Fitting a nanobody to an integrase DNA-binding domain

A binder for this site has to cover an oily patch while satisfying the polar groups around it. The target is an integrase DNA-binding domain-containing protein from Alteromonadales, possibly just one domain of it. Its helical and strand surfaces mix hydrophobic side chains with charged ones, which are costly to pull out of water without a partner. Every structure and outcome here is computed, and none comes from a binding measurement.

Target sequence: MGLTSSQLQKLLNKIHDKPFELSDRDSLGVRVSAKGKVAWQYRFRINKKSDRVTLGYYPDITIADARLKVPLLRGSVRQIMAEN

Starting nanobody, 126 residues: QVQLVESGGGLVQAGGSLRLSCAASGLSLLLYSMAWFRRAPGKEREFVAAIEIWSGDTYYADSVKGRFTISRDHAKNTVSLQMNSLRPEDTAVYYCAAKNIYSSGDVYPADGYKYWGQGTRVTVSA

The predicted pose of the binder on its target:
Amino acid sequence: MGLTSSQLQKLLNKIHDKPFELSDRDSLGVRVSAKGKVAWQYRFRINKKSDRVTLGYYPDITIADARLKVPLLRGSVRQIMAEN
Amino acid sequence: QVQLVESGGGLVQAGGSLRLSCAASGLSLLLYSMAWFRRAPGKEREFVAAIEIWSGDTYYADSVKGRFTISRDHAKNTVSLQMNSLRPEDTAVYYCAAKNIYSSGDVYPADGYKYWGQGTRVTVSA
């Protein structure tokens, strides 16, 4: 399925016990801080090492905006792996 | 396959401005650092400026700081170098280069860069 604006709005700027993550799709998700900052995360692996990059913050970066970056990130990861 | 192509070079009087562009094809730049290097006749290549595409972090050689601005355009998959207050000593062939962020972490040595353009000539007359 995937994340919705309704889900993210309910989390945004709310106090939580601790940071947590929710998945969208295609290695995209959000990390929600204890103070309710919603950061877009893209997770990947290069040479068996896991990493992640922050795409920006909801709502300035919408769900649609974040999803549009995924093919570009996947391509960049593939190119880096091909360099070896 | 992967190509970097510079443009925007030319002849300009001292004090003038030029904007260089580097377009990448066959490569998404998001997890790369891009840099400009330059080579004046009879000299070695020197670092000018770099940007980590994802973070937007920028780096400048002391000789160009405050005069040159490196920037990125995600939509065009390009990196630009705005060169203001040009001096005759800025005369050089300017090269665009790219390295992935998981290779050497240092942006300054030319040896860390895997992809190179063919260069664009900048001439600054007195």
């Amino acid at each position: 399925m995937g994340l919705t604006s309704s889900q993210l709005q309910k989390l945004l700027n709310k106090i939580h016990d601790k940071p947590f993550e929710l998945s969208d799709r295609d290695s995209l998700g959000v990390r929600v801080s204890a103070k309710g900052k919603v950061a877009w995360q893209y997770r990947f692996r290069i040479n068996k090492k896991s990493d992640r990059v922050t795409l920006g913050y909801y709502p300035d970066i919408t769900i649609a905006d974040a999803r549009l970056k995924v093919p570009l990130l996947r391509g960049s990861v593939r190119q880096i792996m091909a360099e070896n | 396959q992967v190509q970097l192509v510079e443009s925007g070079g030319g002849l300009v009087q001292a004090g003038g401005s030029l904007r260089l562009s580097c377009a990448a094809s066959g490569l998404s730049l998001l997890l790369y650092s891009m840099a400009w290097f330059r080579r004046a006749p009879g000299k070695e290549r020197e670092f000018v400026a770099a940007i980590e595409i994802w973070s937007g972090d920028t780096y400048y050689a002391d000789s160009v700081k405050g005069r040159f601005t490196i920037s990125r355009d995600h939509a065009k998959n390009t990196v630009s170098l705005q060169m203001n207050s040009l001096r005759p000593e800025d005369t050089a062939v300017y090269y665009c280069a790219a390295k992935n962020i998981y290779s050497s972490g240092d942006v300054y040595p030319a040896d860390g860069y895997k992809y190179w353009g063919q260069g664009t000539r900048v001439t600054v007359s007195a």

Numbering runs sequentially along each chain and follows no antibody scheme. In the starting model, the binder's CDR1 loop lies along the target helix spanning Leu72 to Glu83, CDR2 reaches the strand around target Val53, and CDR3 hydrogen-bonds to target Asp51 and Glu83. Each variant is compared with the reference, meaning the best design so far.

Does L31F make the modelled complex less stable? Result: No, predicted stability is about the same. Binder Leu31, in CDR1, sits among target Phe44, Val53, Leu73 and Ile80, and its backbone hydrogen-bonds to target Ser76. Phenylalanine reaches target Val77 but gives up Val53 and that bond, while neighbouring contacts shift. The loop seems to accommodate the ring without profit, and leucine stays.

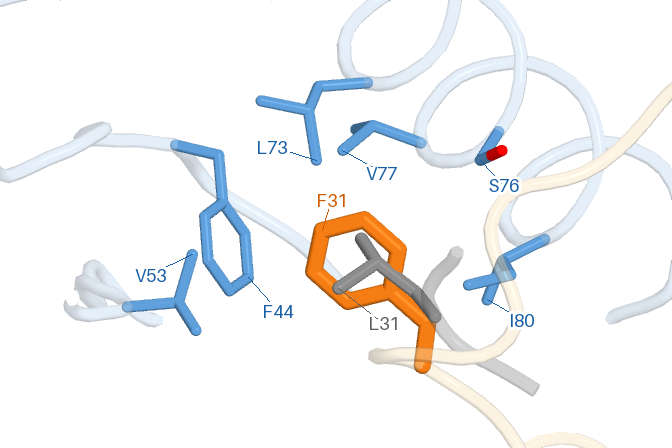
L31F, with the old side chain gray, the new one orange, and target residues including Phe44, Leu73 and Val77 blue. The close-ups each come from a single predicted structure, whose polar contacts are dashed; the text follows the consensus of the predictions, so the two can differ.

Is it true that K99R would impair recognition of the target? Result: Not true; predicted recognition improves. Neither lysine nor arginine at this CDR3 position holds a lasting contact with the target, and binder Trp54 actually loses target Thr54 and Leu55. The contacts do not explain the gain. K99R joins the reference.

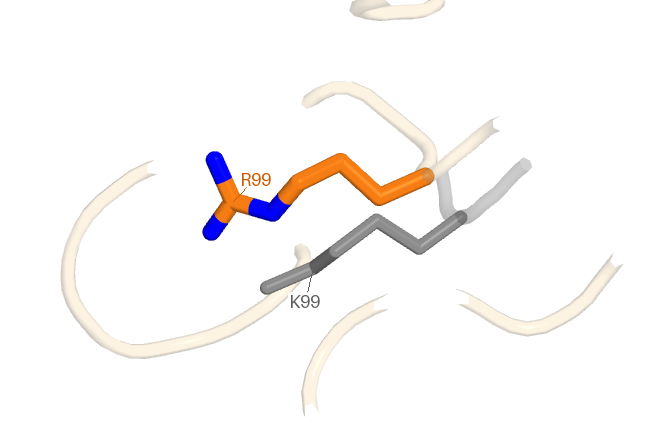
K99R, with no target residue near enough to be drawn.

How does predicted affinity change with L31Q/Y115Q? Result: It falls sharply. Binder Leu31 had occupied the hydrophobic patch, while Tyr115 in CDR3 hydrogen-bonded to target Gln79 and Glu83. The variant cannot be placed reliably on the target. Burying a polar amide or losing the tyrosine could each be costly, but their effects cannot be separated. Neither mutation is kept.

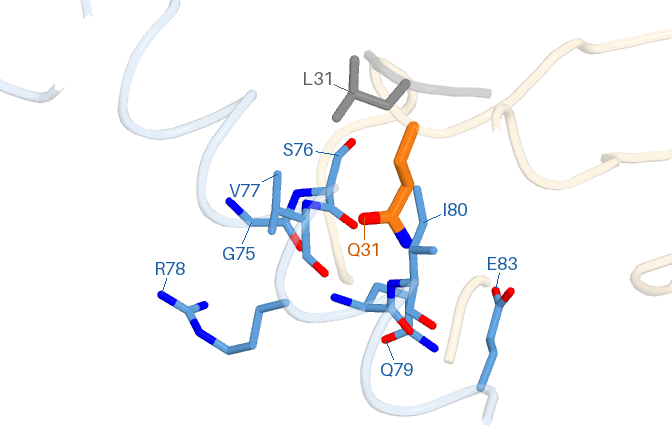
L31Q, overlaid on the reference pose, with target residues including Ser76, Gln79, Ile80 and Glu83.

Would L29F/L30I be a gain or a loss for binding? Result: A predicted gain. In CDR1, residue 29 only grazes target Ser76 before and after. Ile30 keeps leucine's contacts with target Leu72 and Leu73, drops a backbone hydrogen bond to Ser76 and adds Lys69. Binder Tyr32 also picks up target Gln79. A closer fit along the helix is plausible, though this variant alone credits neither mutation. Both are carried forward.

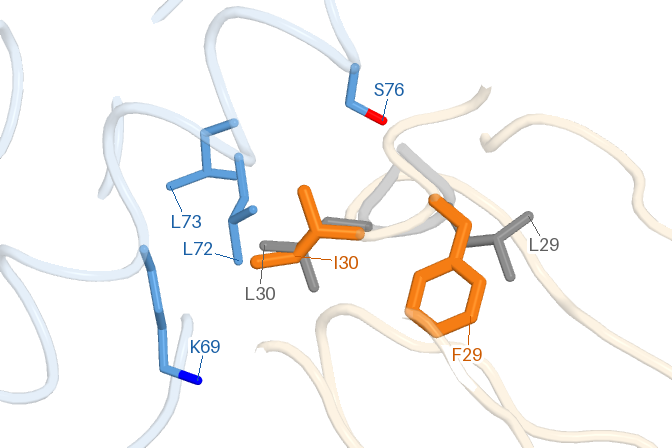
L29F/L30I beside target Lys69, Leu72, Leu73 and Ser76.

Does L31I make the association less stable? Result: Yes, it is predicted to be far less stable. Leucine touched target Phe44, Val53, Leu73, Ser76 and Ile80, whereas isoleucine leaves the binding arrangement uncertain. The two are equal in size and similarly oily, so the likely problem is shape: isoleucine branches closer to the backbone. Leu31 remains.

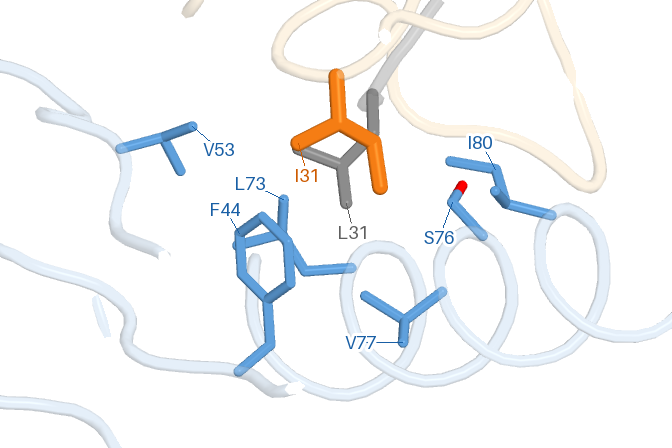
L31I among target Phe44, Val53, Leu73 and Ile80.

On the present reference, L31F would impair recognition. True? Result: True, predicted recognition is severely impaired. Leucine's seat in the hydrophobic patch gives way to a complex with no dependable geometry. The same mutation was tolerated before K99R and L29F/L30I, so those changes may leave the loop less able to adjust around a ring. The reference is unchanged.

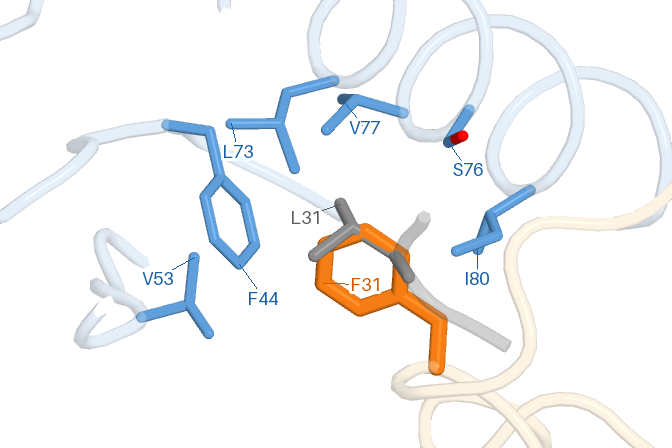
L31F with target Phe44, Val53, Leu73, Ser76, Val77 and Ile80.

What happens to predicted affinity with L31A? Result: It drops steeply, and the mutation is set aside. No trustworthy placement of the binder emerges. Alanine's methyl group probably cannot bridge the target's strand residues Phe44 and Val53 and its helix residues Leu73 and Ile80 as leucine does.

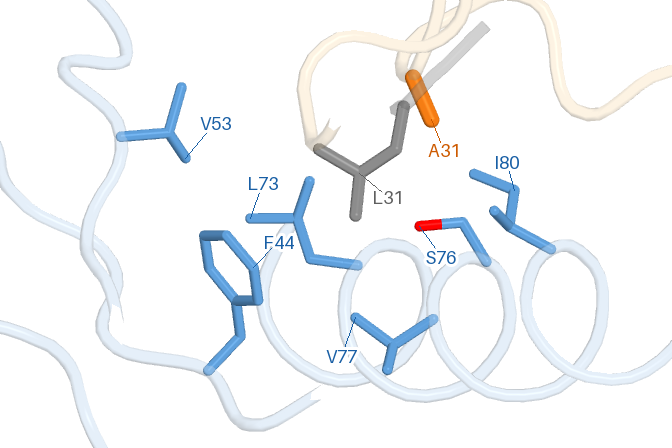
L31A facing target Phe44, Val53, Leu73 and Ile80.

Would I101F be a gain or a loss for binding? Result: Neither one, by prediction. Binder Ile101, in CDR3, only brushes target Val53 and Ile80, while phenylalanine rests against Phe44, Asp51 and Val53. The added contact brings no clear benefit, perhaps because covering a charged aspartate offsets it. Isoleucine stays.

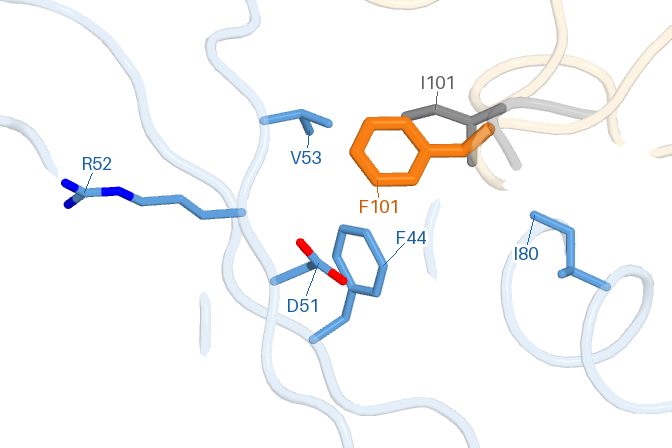
I101F near target Phe44, Asp51, Arg52, Val53 and Ile80.

Does Y32H destabilize the association? Result: Yes, the modelled association is much less stable. Binder Tyr32, in CDR1, lies against target Gln79, Ile80 and Glu83 and hydrogen-bonds to Glu83. Histidine retains the bond and the Ile80 contact but loses the other packing. This suggests that tyrosine's larger ring matters beyond supplying a hydrogen bond, and Tyr32 is retained.

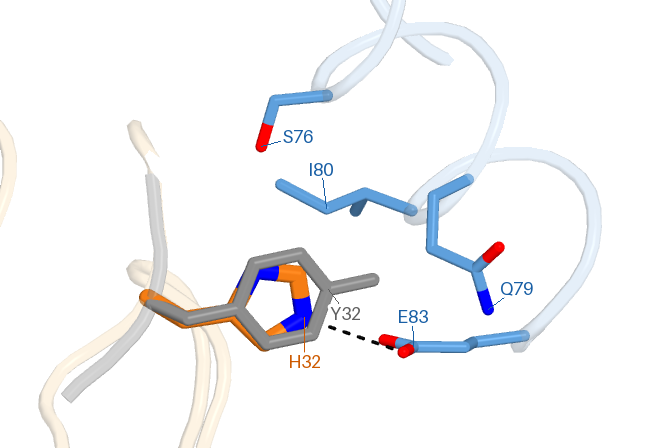
Y32H alongside target Ser76, Gln79, Ile80 and Glu83.

Is it true that I101V would impair recognition? Result: True, predicted recognition is impaired. Valine is a carbon smaller, and isoleucine's light touch on target Val53 and Ile80 disappears. Together with the neutral phenylalanine variant, this suggests that the position needs a minimum reach, beyond which bulk adds little. The reference keeps Ile101.

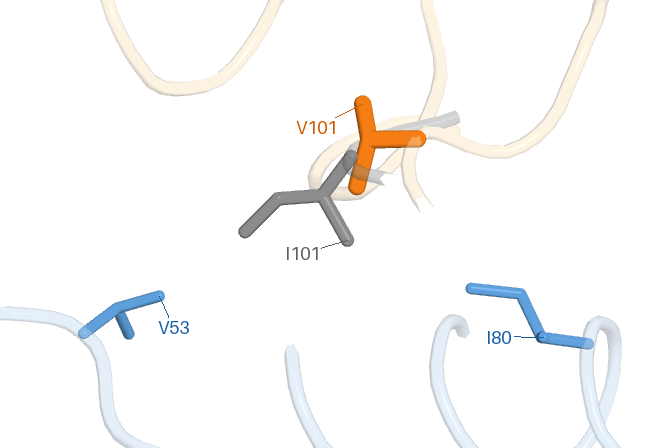
I101V with target Val53 and Ile80.

How does predicted affinity respond to I30L? Result: It falls. Leucine meets the same target residues, Lys69, Leu72 and Leu73, and both it and binder Ser28 gain hydrogen bonds with target Ser76, so the contacts do not account for the loss. This reversal does isolate half of L29F/L30I: with Phe29 present, isoleucine is favored at position 30, and it stays.

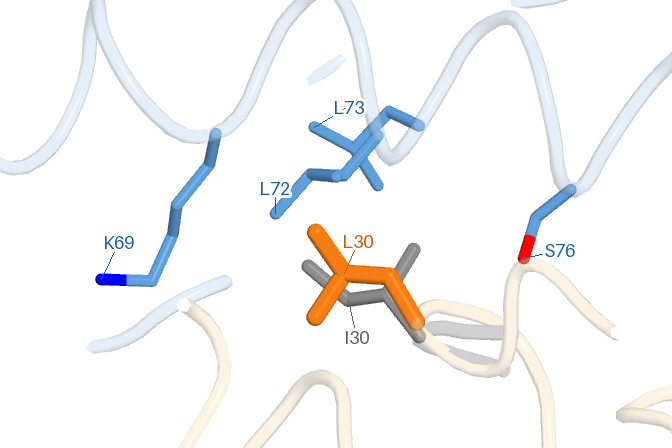
I30L against target Lys69, Leu72, Leu73 and Ser76.

Would I30F/L31H be a gain or a loss for binding? Result: A large predicted loss. The two aliphatic binder residues had shared target Leu73 and covered the surface around it, and their replacements yield no convincing complex. Histidine fits the pattern of poorly tolerated changes at position 31, but Phe30 may contribute too. Both are dropped.

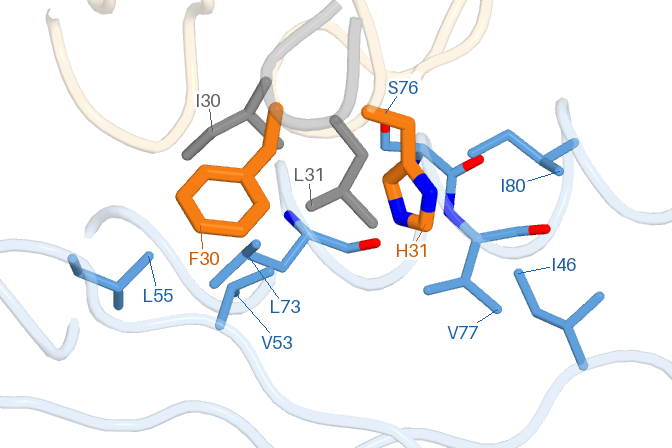
I30F/L31H, overlaid on the reference pose, with target residues including Val53, Leu55, Leu73 and Ile80.

Does I30S make the complex less stable? Result: Yes, computed stability declines. Serine merely skims target Leu72, Leu73 and Ser76 and no longer reaches Lys69. Hydrogen bonds also vanish between binder Ser28 and the target Leu72 backbone, and between binder framework His74 and target Lys69. A small polar side chain probably covers this stretch of helix too poorly, and Ile30 remains.

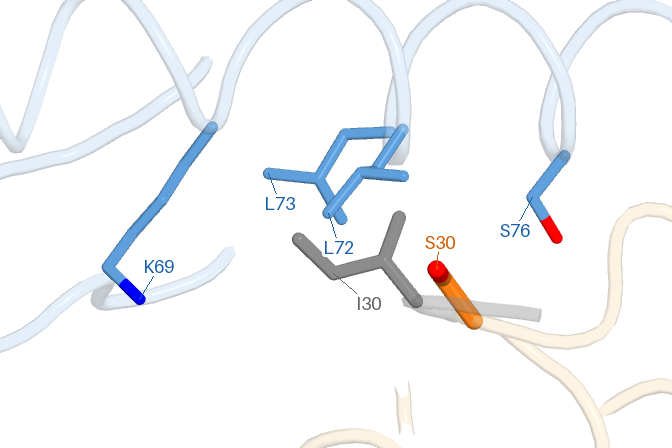
I30S beside target Lys69, Leu72, Leu73 and Ser76.

K114S would impair recognition of the target. True? Result: Not true; predicted recognition stays steady. Binder Lys114, in CDR3, leans on target Glu83, and serine loses that contact. Despite their opposite charges, the pair seems to contribute little, perhaps because binder Tyr32, Asn100 and Tyr115 already hydrogen-bond to the glutamate. The mutation is not adopted.

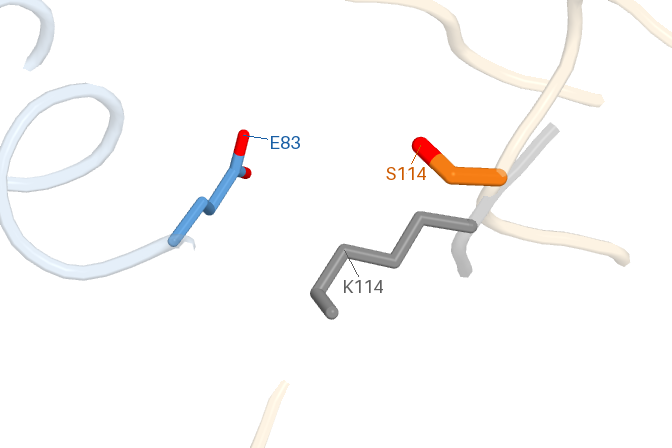
K114S near target Glu83.

What does I53W/S103R do to predicted affinity? Result: It falls a long way. Binder positions 53, in CDR2, and 103, in CDR3, make no persistent target contact before or after. Yet CDR1 loses its hydrogen bonds from Ser28 to target Leu72 and from Leu31 to target Ser76, and Tyr32 parts from target Gln79. One or both larger side chains may disturb the loops indirectly. Neither is kept.

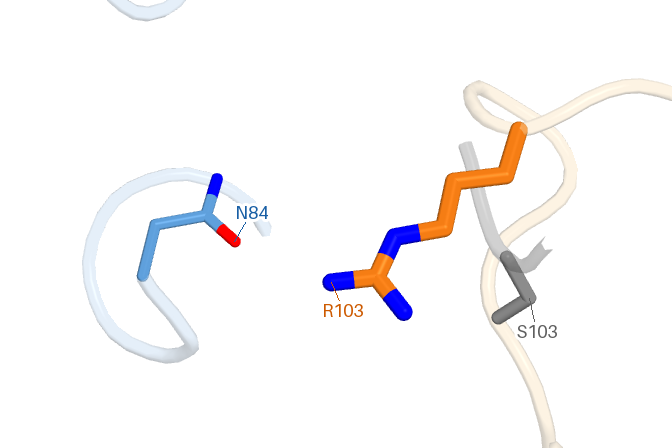
S103R with target Asn84.

Would W54L be a gain or a loss for binding? Result: A predicted gain. In the reference, binder Trp54 in CDR2 contacts only target Val53. Leucine touches both Val53 and Leu55, although binder Leu31 loses target Phe44. The smaller hydrophobic side chain may sit more comfortably against the strand. W54L joins the reference.

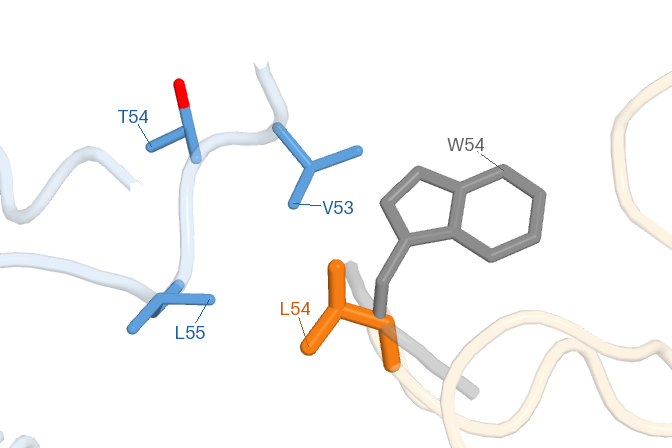
W54L beside target Val53, Thr54 and Leu55.

The best design overall carries L29F/L30I/W54L/K99R. It is predicted to bind far better than the start, and its interface is modelled with confidence.

Final sequence: QVQLVESGGGLVQAGGSLRLSCAASGLSFILYSMAWFRRAPGKEREFVAAIEILSGDTYYADSVKGRFTISRDHAKNTVSLQMNSLRPEDTAVYYCAARNIYSSGDVYPADGYKYWGQGTRVTVSA

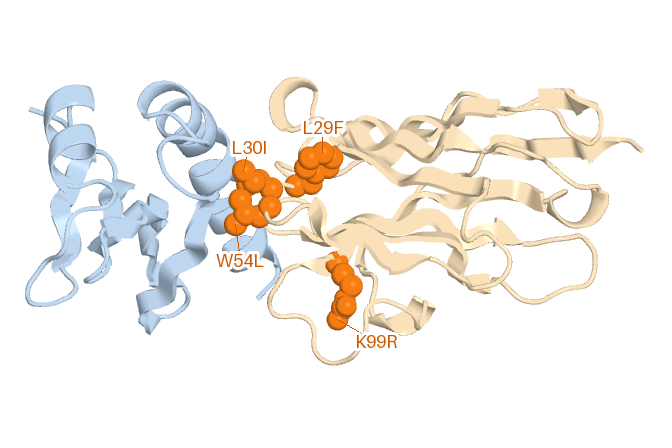
The final complex, with the target pale blue, the binder pale orange, and side chains that differ from the start as orange spheres.

The predictions favor a binder that meets this target's hydrophobic patch with aliphatic side chains of particular shapes. Binder position 31 wants leucine, bridging target Val53, Leu73 and Ile80. Position 30 prefers isoleucine against target Lys69, Leu72 and Leu73, and position 54 prefers leucine to tryptophan on the strand. Position 101 does better with at least isoleucine's reach, and arginine is favored over lysine at 99 for reasons the contacts leave open.

At the polar edge, the models favor tyrosine at binder position 32, where it both covers the helix and bonds to target Glu83. Binder Asn100 and Tyr115 also bond to that glutamate, Tyr102 to target Asp51, and Ser28 and His74 to the helix, though none of these was varied alone. The predictions argue against replacing Leu31, shrinking residues 30, 32 or 101, or adding bulk at 53 and 103 together. They also caution against judging a mutation by added contacts alone, or assuming that one tolerated in one design will be tolerated in the next.